A methionine, long, flexible and greasy, sits on one of the strands of our target, a CheW-like domain-containing protein from Oscillibacter. Around it lies a site of valines, other nonpolar residues and a few charges. Our binder is a nanobody, numbered sequentially along its chain rather than by an antibody scheme. Every structure and outcome here is computed from models of the interface, and none is measured.

The target: MNMIDDGTSARAGLEEEVEQYLVFRCDALRIGVRVDCVVEALINQVVTPLPMLPDYVCGIINLRGEVVPVVSIRLRLGKPSADEQSIIVLNVNGTQLGILVDRVDQMVKLPRSSILPMPATNSQKLMCGMSSLPDGGTMLELDSAVLLEH

The starting nanobody: QVQLVESGGGLVQAGGSLRLSCTASGRLFDLLMIAWFRQAPGKERDRVSAIRGLEGETWYHDSVKGRFTISRDNAKNTVYLQMNSLKPEDTAVYYCAAAWYNPSSNLDNLDYWGQGTQVTVSS

Structure prediction before any mutation:
């Protein structure tokens, strides 16, 4: 009855392929990014500012000898800066990028079928989906590829 | 998906020291919260020490405060329990256990468990 190999399951619950998300906070929003894009999470990192860049580009960090740019999720969403504590380092199609966020919230597993498209009236591009969380709140799914666009 | 392997147990005389290691498989070790538990024969399993991910906040049971130190090395995917001034009462099987980061989590029930390593303290 069970098929457990190669990440495909053949049980009665086959339709419930799950994805794992790292959930973080931006003001009142709970935003998730797929864990397979996550390199690591950092707290209390000092970002080296660079001149002549858009305000949402915080600067760079040195991650084990690699220079990684850092962007503020708050500023990309048009929110004012706050006391953001965490940087999540992502790998977006081979490019490492840090996102400065208020804090890491938790890891969750969600059925892929539970990820719904953003409403048609949505004008901002950073979120590509939404889902209910187990506690009844809402997670917005970050489109990490859009972060590299200017 | 996460596998934990303890090492460093053994026999030691009272007053001696041991360092236990717990190595985790997989990615995102920095997002694991890890705790050490111990269980002596005929006794309930008790949490000895814990270390949270990211912030690195530590916790110690009163019976081990000042003698045991928990630390983590994210580059090696490893948590250590340095056990000093060991007493016969510290004799137990020591388990490491882990869960994914959640700063509100209760660390009494964890999702991943190692096989355990024996620590025996003789007088």
């Amino acid at each position: 009855m069970n098929m457990i190999d190669d990440g495909t399951s053949a049980r009665a619950g086959l339709e419930e392929e799950v994805e794992q998300y790292l959930v973080f906070r931006c003001d009142a929003l709970r935003i998730g990014v797929r864990v397979d894009c996550v390199v690591e999470a950092l707290i209390n990192q000092v970002v080296t500012p660079l001149p002549m860049l858009p305000d949402y580009v915080c600067g760079i960090i040195n991650l084990r000898g690699e220079v990684v740019p850092v962007v503020s999720i708050r500023l990309r969403l048009g929110k004012p800066s706050a006391d953001e504590q965490s940087i999540i380092v992502l790998n977006v199609n081979g490019t490492q990028l840090g996102i400065l966020v208020d804090r890491v919230d938790q890891m969750v597993k969600l059925p892929r079928s539970s990820i719904l498209p953003m409403p048609a009236t949505n004008s901002q591009k950073l979120m590509c989906g939404m889902s209910s969380l187990p506690d009844g709140g809402t997670m917005l799914e970050l489109d990490s590829a859009v972060l590299l666009e200017h | 998906q996460v596998q934990l392997v303890e090492s460093g147990g053994g026999l030691v005389q009272a007053g001696g020291s041991l360092r236990l290691s717990c190595t985790a498989s997989g990615r995102l070790f920095d997002l694991l919260m890890i705790a050490w538990f111990r269980q002596a024969p005929g006794k309930e399993r008790d949490r000895v020490s814990a270390i949270r991910g990211l912030e690195g906040e530590t916790w110690y049971h009163d019976s081990v405060k000042g003698r045991f130190t928990i630390s983590r090395d994210n580059a090696k995917n490893t948590v250590y329990l340095q056990m000093n001034s060991l007493k016969p009462e510290d004799t137990a099987v020591y388990y490491c256990a882990a869960a994914w980061y959640n700063p509100s989590s209760n660390l009494d029930n964890l999702d991943y468990w190692g096989q355990g390593t024996q620590v025996t303290v003789s007088s």

The nanobody's CDR1 loop meets the target around Leu22, Val38 and Ala41, CDR2 reaches Ala41, Ile43 and Val104, and CDR3 lies along the strand from Val104 to that methionine, Met107. Each trial mutates the incumbent, the best design so far, and is judged against it.

Problem. For binding to the target, is D30R, in CDR1, an upgrade or a downgrade?

Solution. A predicted upgrade. The binder's Asp30 hydrogen-bonds to the backbone of target Ala41, whereas Arg30 forms a salt bridge with target Glu40. Replacing a negative charge with a positive one plausibly suits that acidic neighbor. D30R enters the incumbent.

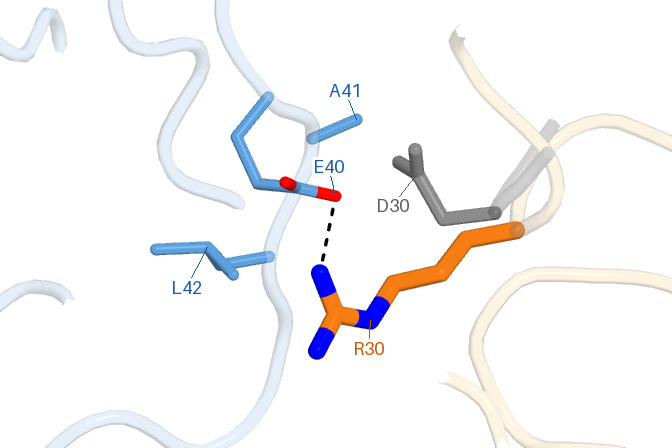
D30R near target Glu40, Ala41 and Leu42, with the old side chain gray, the new one orange and target residues blue. In every panel, a dashed line is a polar contact in that particular model; the text counts only contacts that most of the models share.

Problem. How would you rate L54Q, in CDR2?

Solution. Very harmful, by prediction. The binder's Leu54 rests against target Ala41 and Ile43, and with glutamine the model finds no convincing placement for the nanobody. A polar amide is probably a poor partner for these nonpolar residues. Leucine stays.

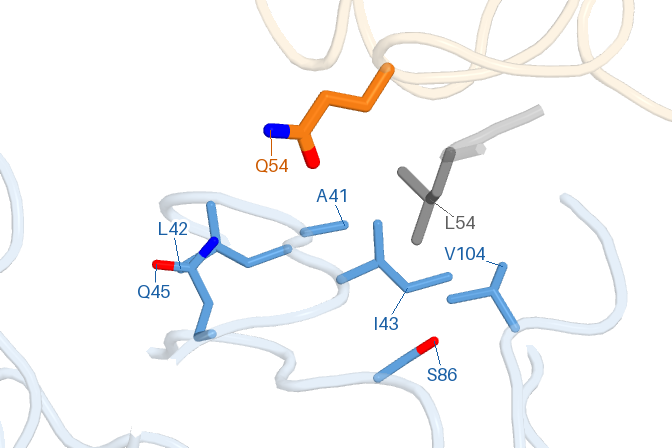
L54Q laid onto the earlier pose, near target Ala41, Ile43 and Val104.

Problem. Is the R27V variant, altered in CDR1, a stronger binder?

Solution. No, it is predicted to be far weaker. The binder's Arg27 hydrogen-bonds to the backbone of target Val35 and Val38. Valine's short hydrocarbon side chain cannot donate such bonds, and the variant has no reliable pose. We keep arginine.

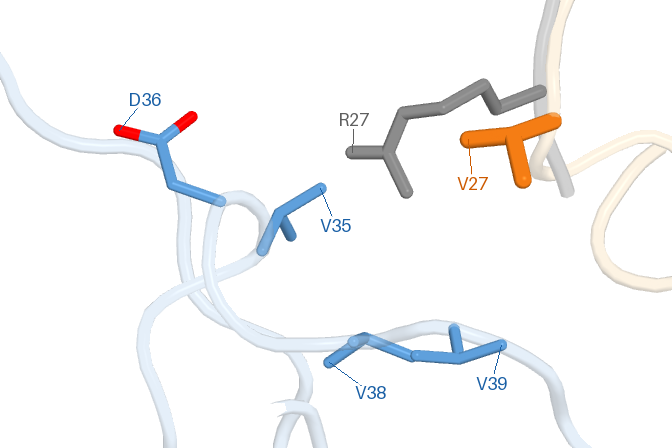
R27V laid onto the earlier pose, near target Val35, Asp36, Val38 and Val39.

Problem. Is R30N/S105P, changing CDR1 and CDR3 together, worth making?

Solution. Probably, yes: a gain in binding is predicted. The binder's Asn30 gives up the Glu40 salt bridge and restores the hydrogen bond to the target's Ala41 backbone, now without aspartate's charge. Neither serine nor proline at binder position 105 keeps in contact with the target, although the binder's Tyr101 gains contact with target Asp105. Proline may stiffen the loop, but we cannot credit either mutation alone. Both are carried forward.

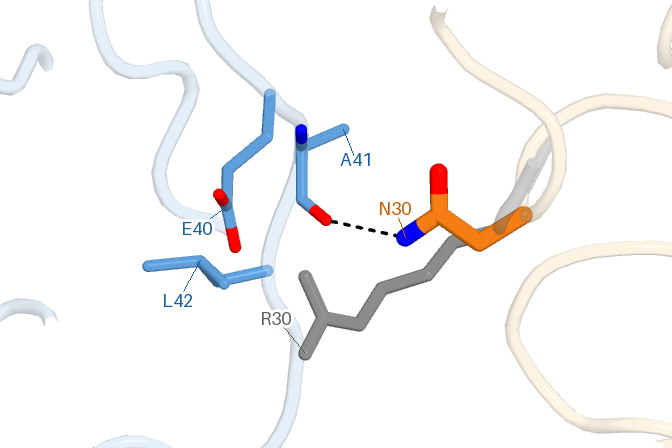
R30N beside target Glu40, Ala41 and Leu42.

Problem. Is E55G, in CDR2, an upgrade or a downgrade?

Solution. A predicted downgrade. The binder's Glu55 only grazes target Ile43, and glycine does the same, so the contacts do not explain the loss. Glutamate stays.

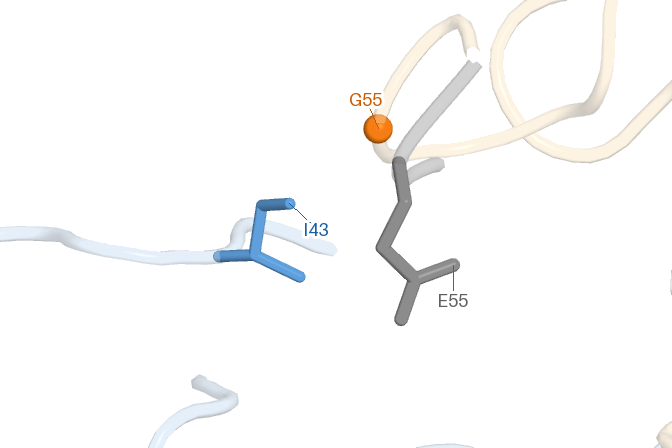
E55G beside target Ile43.

Problem. How does R27K rate as a change to CDR1?

Solution. Harmful, the model suggests. The binder's Lys27 keeps the positive charge and still hydrogen-bonds to the backbone of target Val35 and Val38. With the partners unchanged, we can only infer that arginine's broad, flat guanidinium serves them better than a single amino group. Arginine remains.

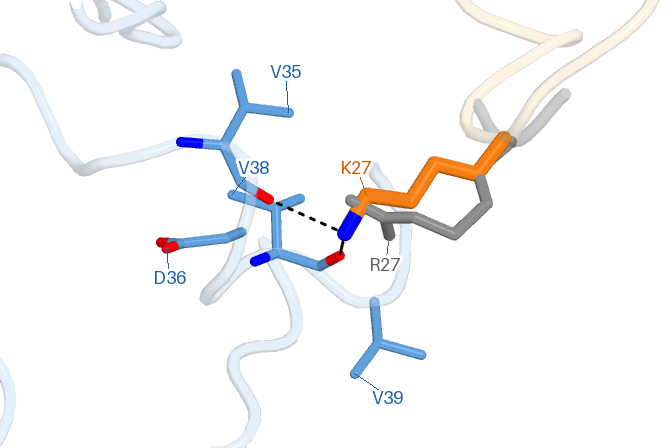
R27K near target Val35, Asp36, Val38 and Val39.

Problem. Does L31F, in CDR1, make a stronger binder?

Solution. No, a much weaker one in the prediction. The binder's Leu31 nestles against target Leu22 and Ala41. Phenylalanine touches both and also Val38, Glu40, Val104 and Met107, but the binder's Leu54 loses Ala41. The ring may crowd a space that CDR1 and CDR2 share, so touching more of the target need not mean fitting it better. We keep leucine.

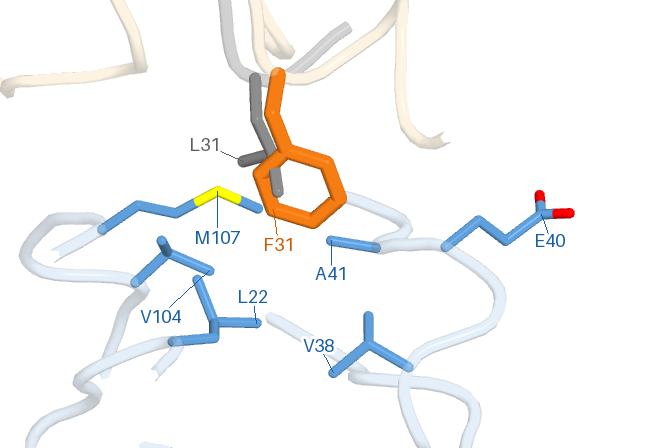
L31F among target Leu22, Val38, Glu40, Ala41, Val104 and Met107.

Problem. Would L28D, in CDR1, be worth it?

Solution. Probably not; binding is predicted to fall sharply. The binder's Leu28 leans on target Val38, while the aspartate variant adopts a different pose, with Asp28 against target Ile43. A carboxylate probably cannot replace the hydrophobic contact that helps seat this loop. The incumbent stands.

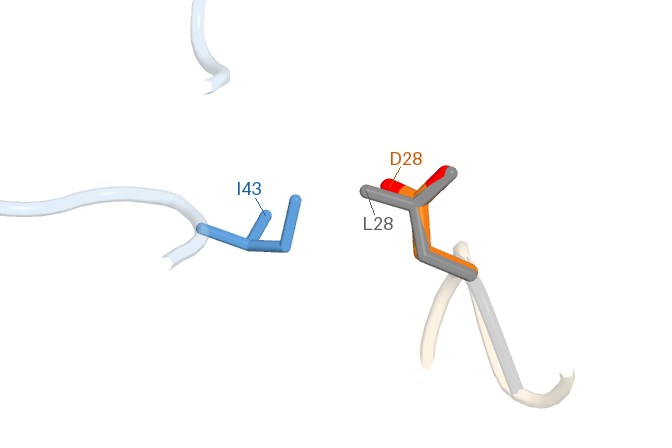
L28D near target Ile43, with the old binder laid onto the new pose.

Problem. Is E55L, in CDR2, an upgrade or a downgrade?

Solution. A downgrade, as modelled. The binder's Leu55 makes fuller contact with target Ile43 than glutamate does, but neighboring Leu54 loses target Ala41. That may be a poor trade, though it does not tell us why glutamate also beats glycine. Glu55 is retained.

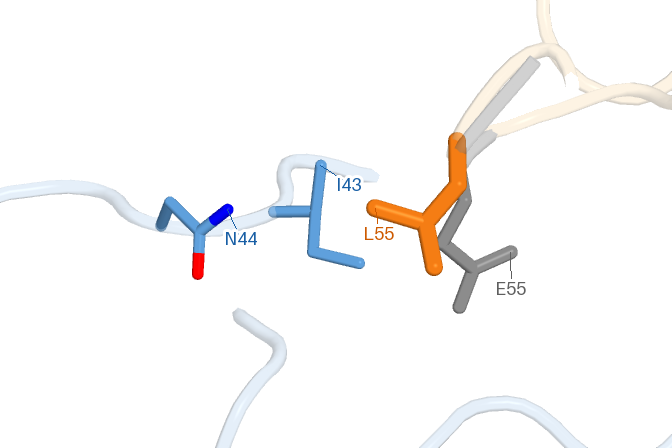
E55L beside target Ile43 and Asn44.

Problem. What rating would you give N102D/L110F, both in CDR3?

Solution. Harmful, going by the prediction. Asparagine and aspartate at binder position 102 both just brush target Asp105 and Gln106, and neither residue at binder position 110 has a lasting target contact. A new negative charge near Asp105 could be unfavorable, but the contacts do not settle which mutation is responsible. Neither is kept.

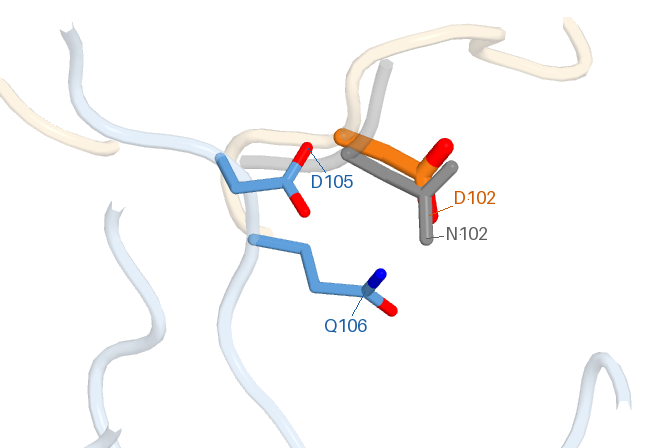
N102D beside target Asp105 and Gln106.

Problem. Is the R27P variant, altered in CDR1, a stronger binder?

Solution. No, it is expected to be weaker. Proline loses the backbone hydrogen bonds to target Val35 and Val38, and the binder's Leu28 also comes away from Val38. Arg27 thus seems to help hold its neighbor in place, although the contacts leave open why proline costs less than valine. Arginine stays.

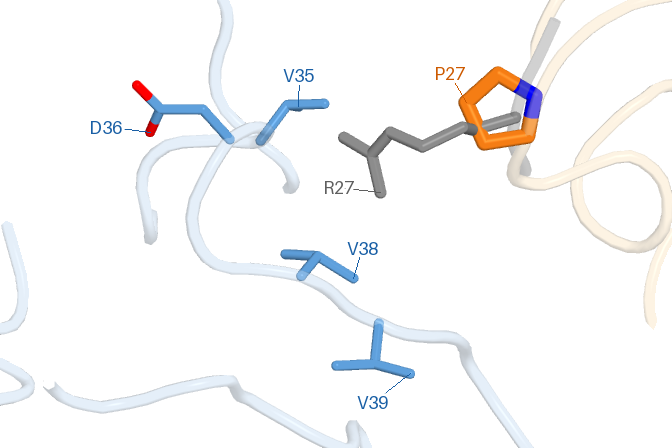
R27P near target Val35, Asp36, Val38 and Val39.

Problem. Is P103Y, in CDR3, worth making?

Solution. Probably, yes; binding is predicted to improve. The binder's Pro103 touches target Asp105. Tyr103 lies against both Arg103 and Asp105 of the target and forms a main-chain hydrogen bond with Asp105, while the binder's Asn102 settles against target Gln106. Unlike proline, tyrosine has a backbone NH to donate, and its ring offers a broad surface to arginine; either could contribute. P103Y joins the incumbent.

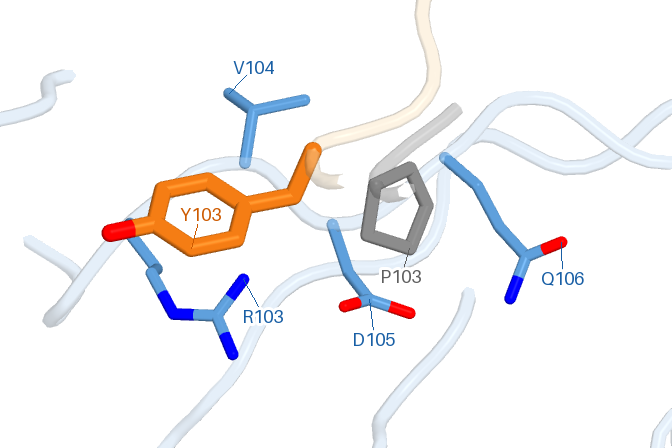
P103Y along target Arg103, Val104, Asp105 and Gln106.

Problem. Is Y101N, in CDR3, an upgrade or a downgrade?

Solution. A large predicted downgrade. The binder's Tyr101 covers target Val104 and Asp105 and hydrogen-bonds to Met107, backbone to backbone. Asn101 only skims Asp105 through Met107, and the pose shifts. The binder's Leu28, Leu31 and Leu54 pick up target Met107, Val104 and Leu42 respectively, but its Asn102 loses Gln106 and its Tyr103 loses the hydrogen bond with Asp105. The ring apparently keeps CDR3 aligned with the strand, and we retain it.

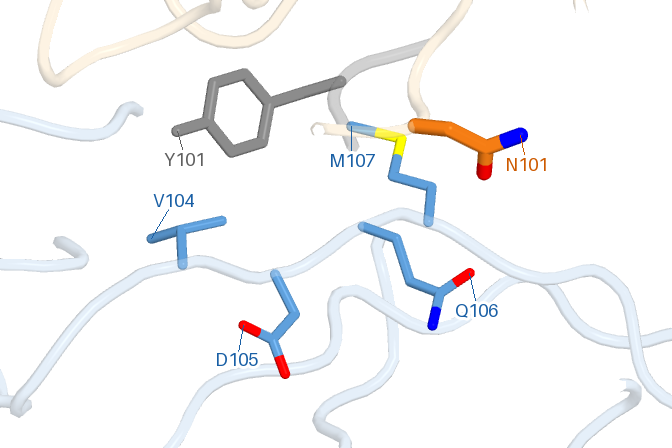
Y101N along target Val104, Asp105, Gln106 and Met107.

Problem. How would you rate L31K, in CDR1?

Solution. Severely harmful, the prediction says. In the incumbent, the binder's Leu31 sits among target Leu22, Ala41 and Met107; with lysine, no trustworthy pose emerges. Burying a charge there would be costly. Taken with phenylalanine, this suggests that both size and nonpolar character matter. Leucine remains.

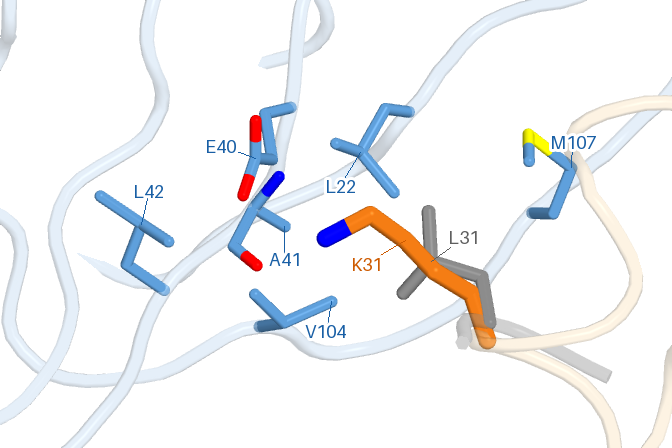
L31K laid onto the earlier pose, near target Leu22, Glu40, Ala41 and Met107.

Problem. Does L54P, in CDR2, give a stronger binder?

Solution. No, a far weaker one as computed. The binder's Leu54 now spans target Ala41 and Val104. Proline keeps only Val104, and the binder's Leu31 gaining Val104 does not compensate. Glutamine has the length and proline the nonpolar character, but this position appears to need both. The incumbent holds.

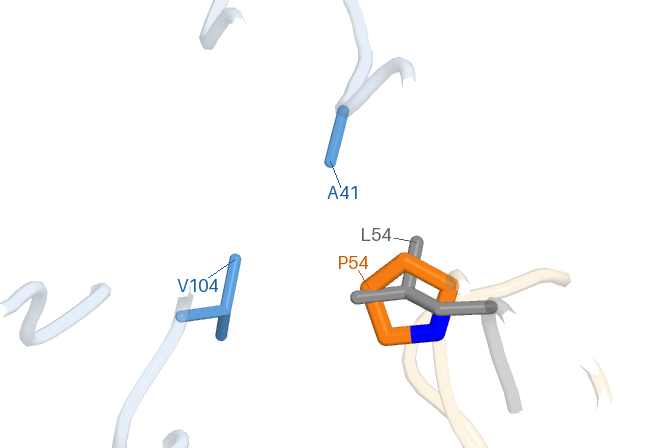
L54P beside target Ala41 and Val104.

The best design overall comes from the P103Y trial and differs from the start by D30N/P103Y/S105P. It is predicted to bind far better than the starting nanobody, with a confidently modelled interface.

Its sequence: QVQLVESGGGLVQAGGSLRLSCTASGRLFNLLMIAWFRQAPGKERDRVSAIRGLEGETWYHDSVKGRFTISRDNAKNTVYLQMNSLKPEDTAVYYCAAAWYNYSPNLDNLDYWGQGTQVTVSS

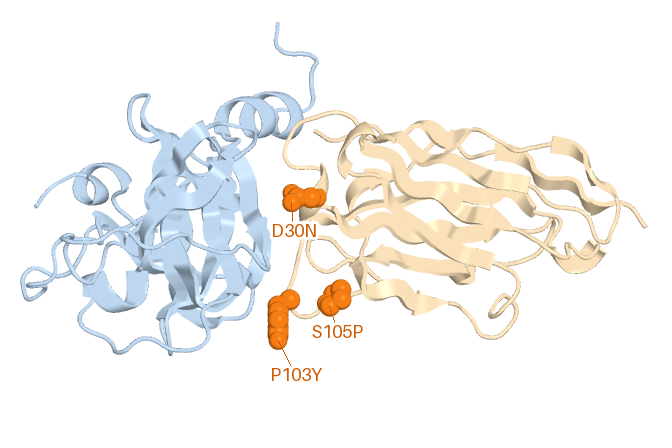
The final complex, with the target pale blue, the binder pale orange and the side chains that differ from the start as orange spheres.

What, then, does this target want? The predictions favor arginine at binder position 27, bonding to the backbone of target Val35 and Val38, and leucines at 31 and 54 against the nonpolar patch of target Leu22, Ala41, Val104 and Met107. Leucine is also preferred to aspartate at 28, though its Val38 contact is not a steady feature of the final model. Near target Glu40, arginine beats aspartate at binder position 30, and asparagine does better still when accompanied by Pro105.

Along the target strand from Arg103 to Met107, the predictions favor tyrosines at binder positions 101 and 103, combining ring contacts with backbone hydrogen bonds. The binder's Trp100, never varied, rests on Met107, and its Asn102 and Glu55 are best left alone on present evidence. The models argue against charged or polar replacements for the leucines, extra bulk at 31, proline at 54, a small amide at 101, and trading away Arg27, even for lysine.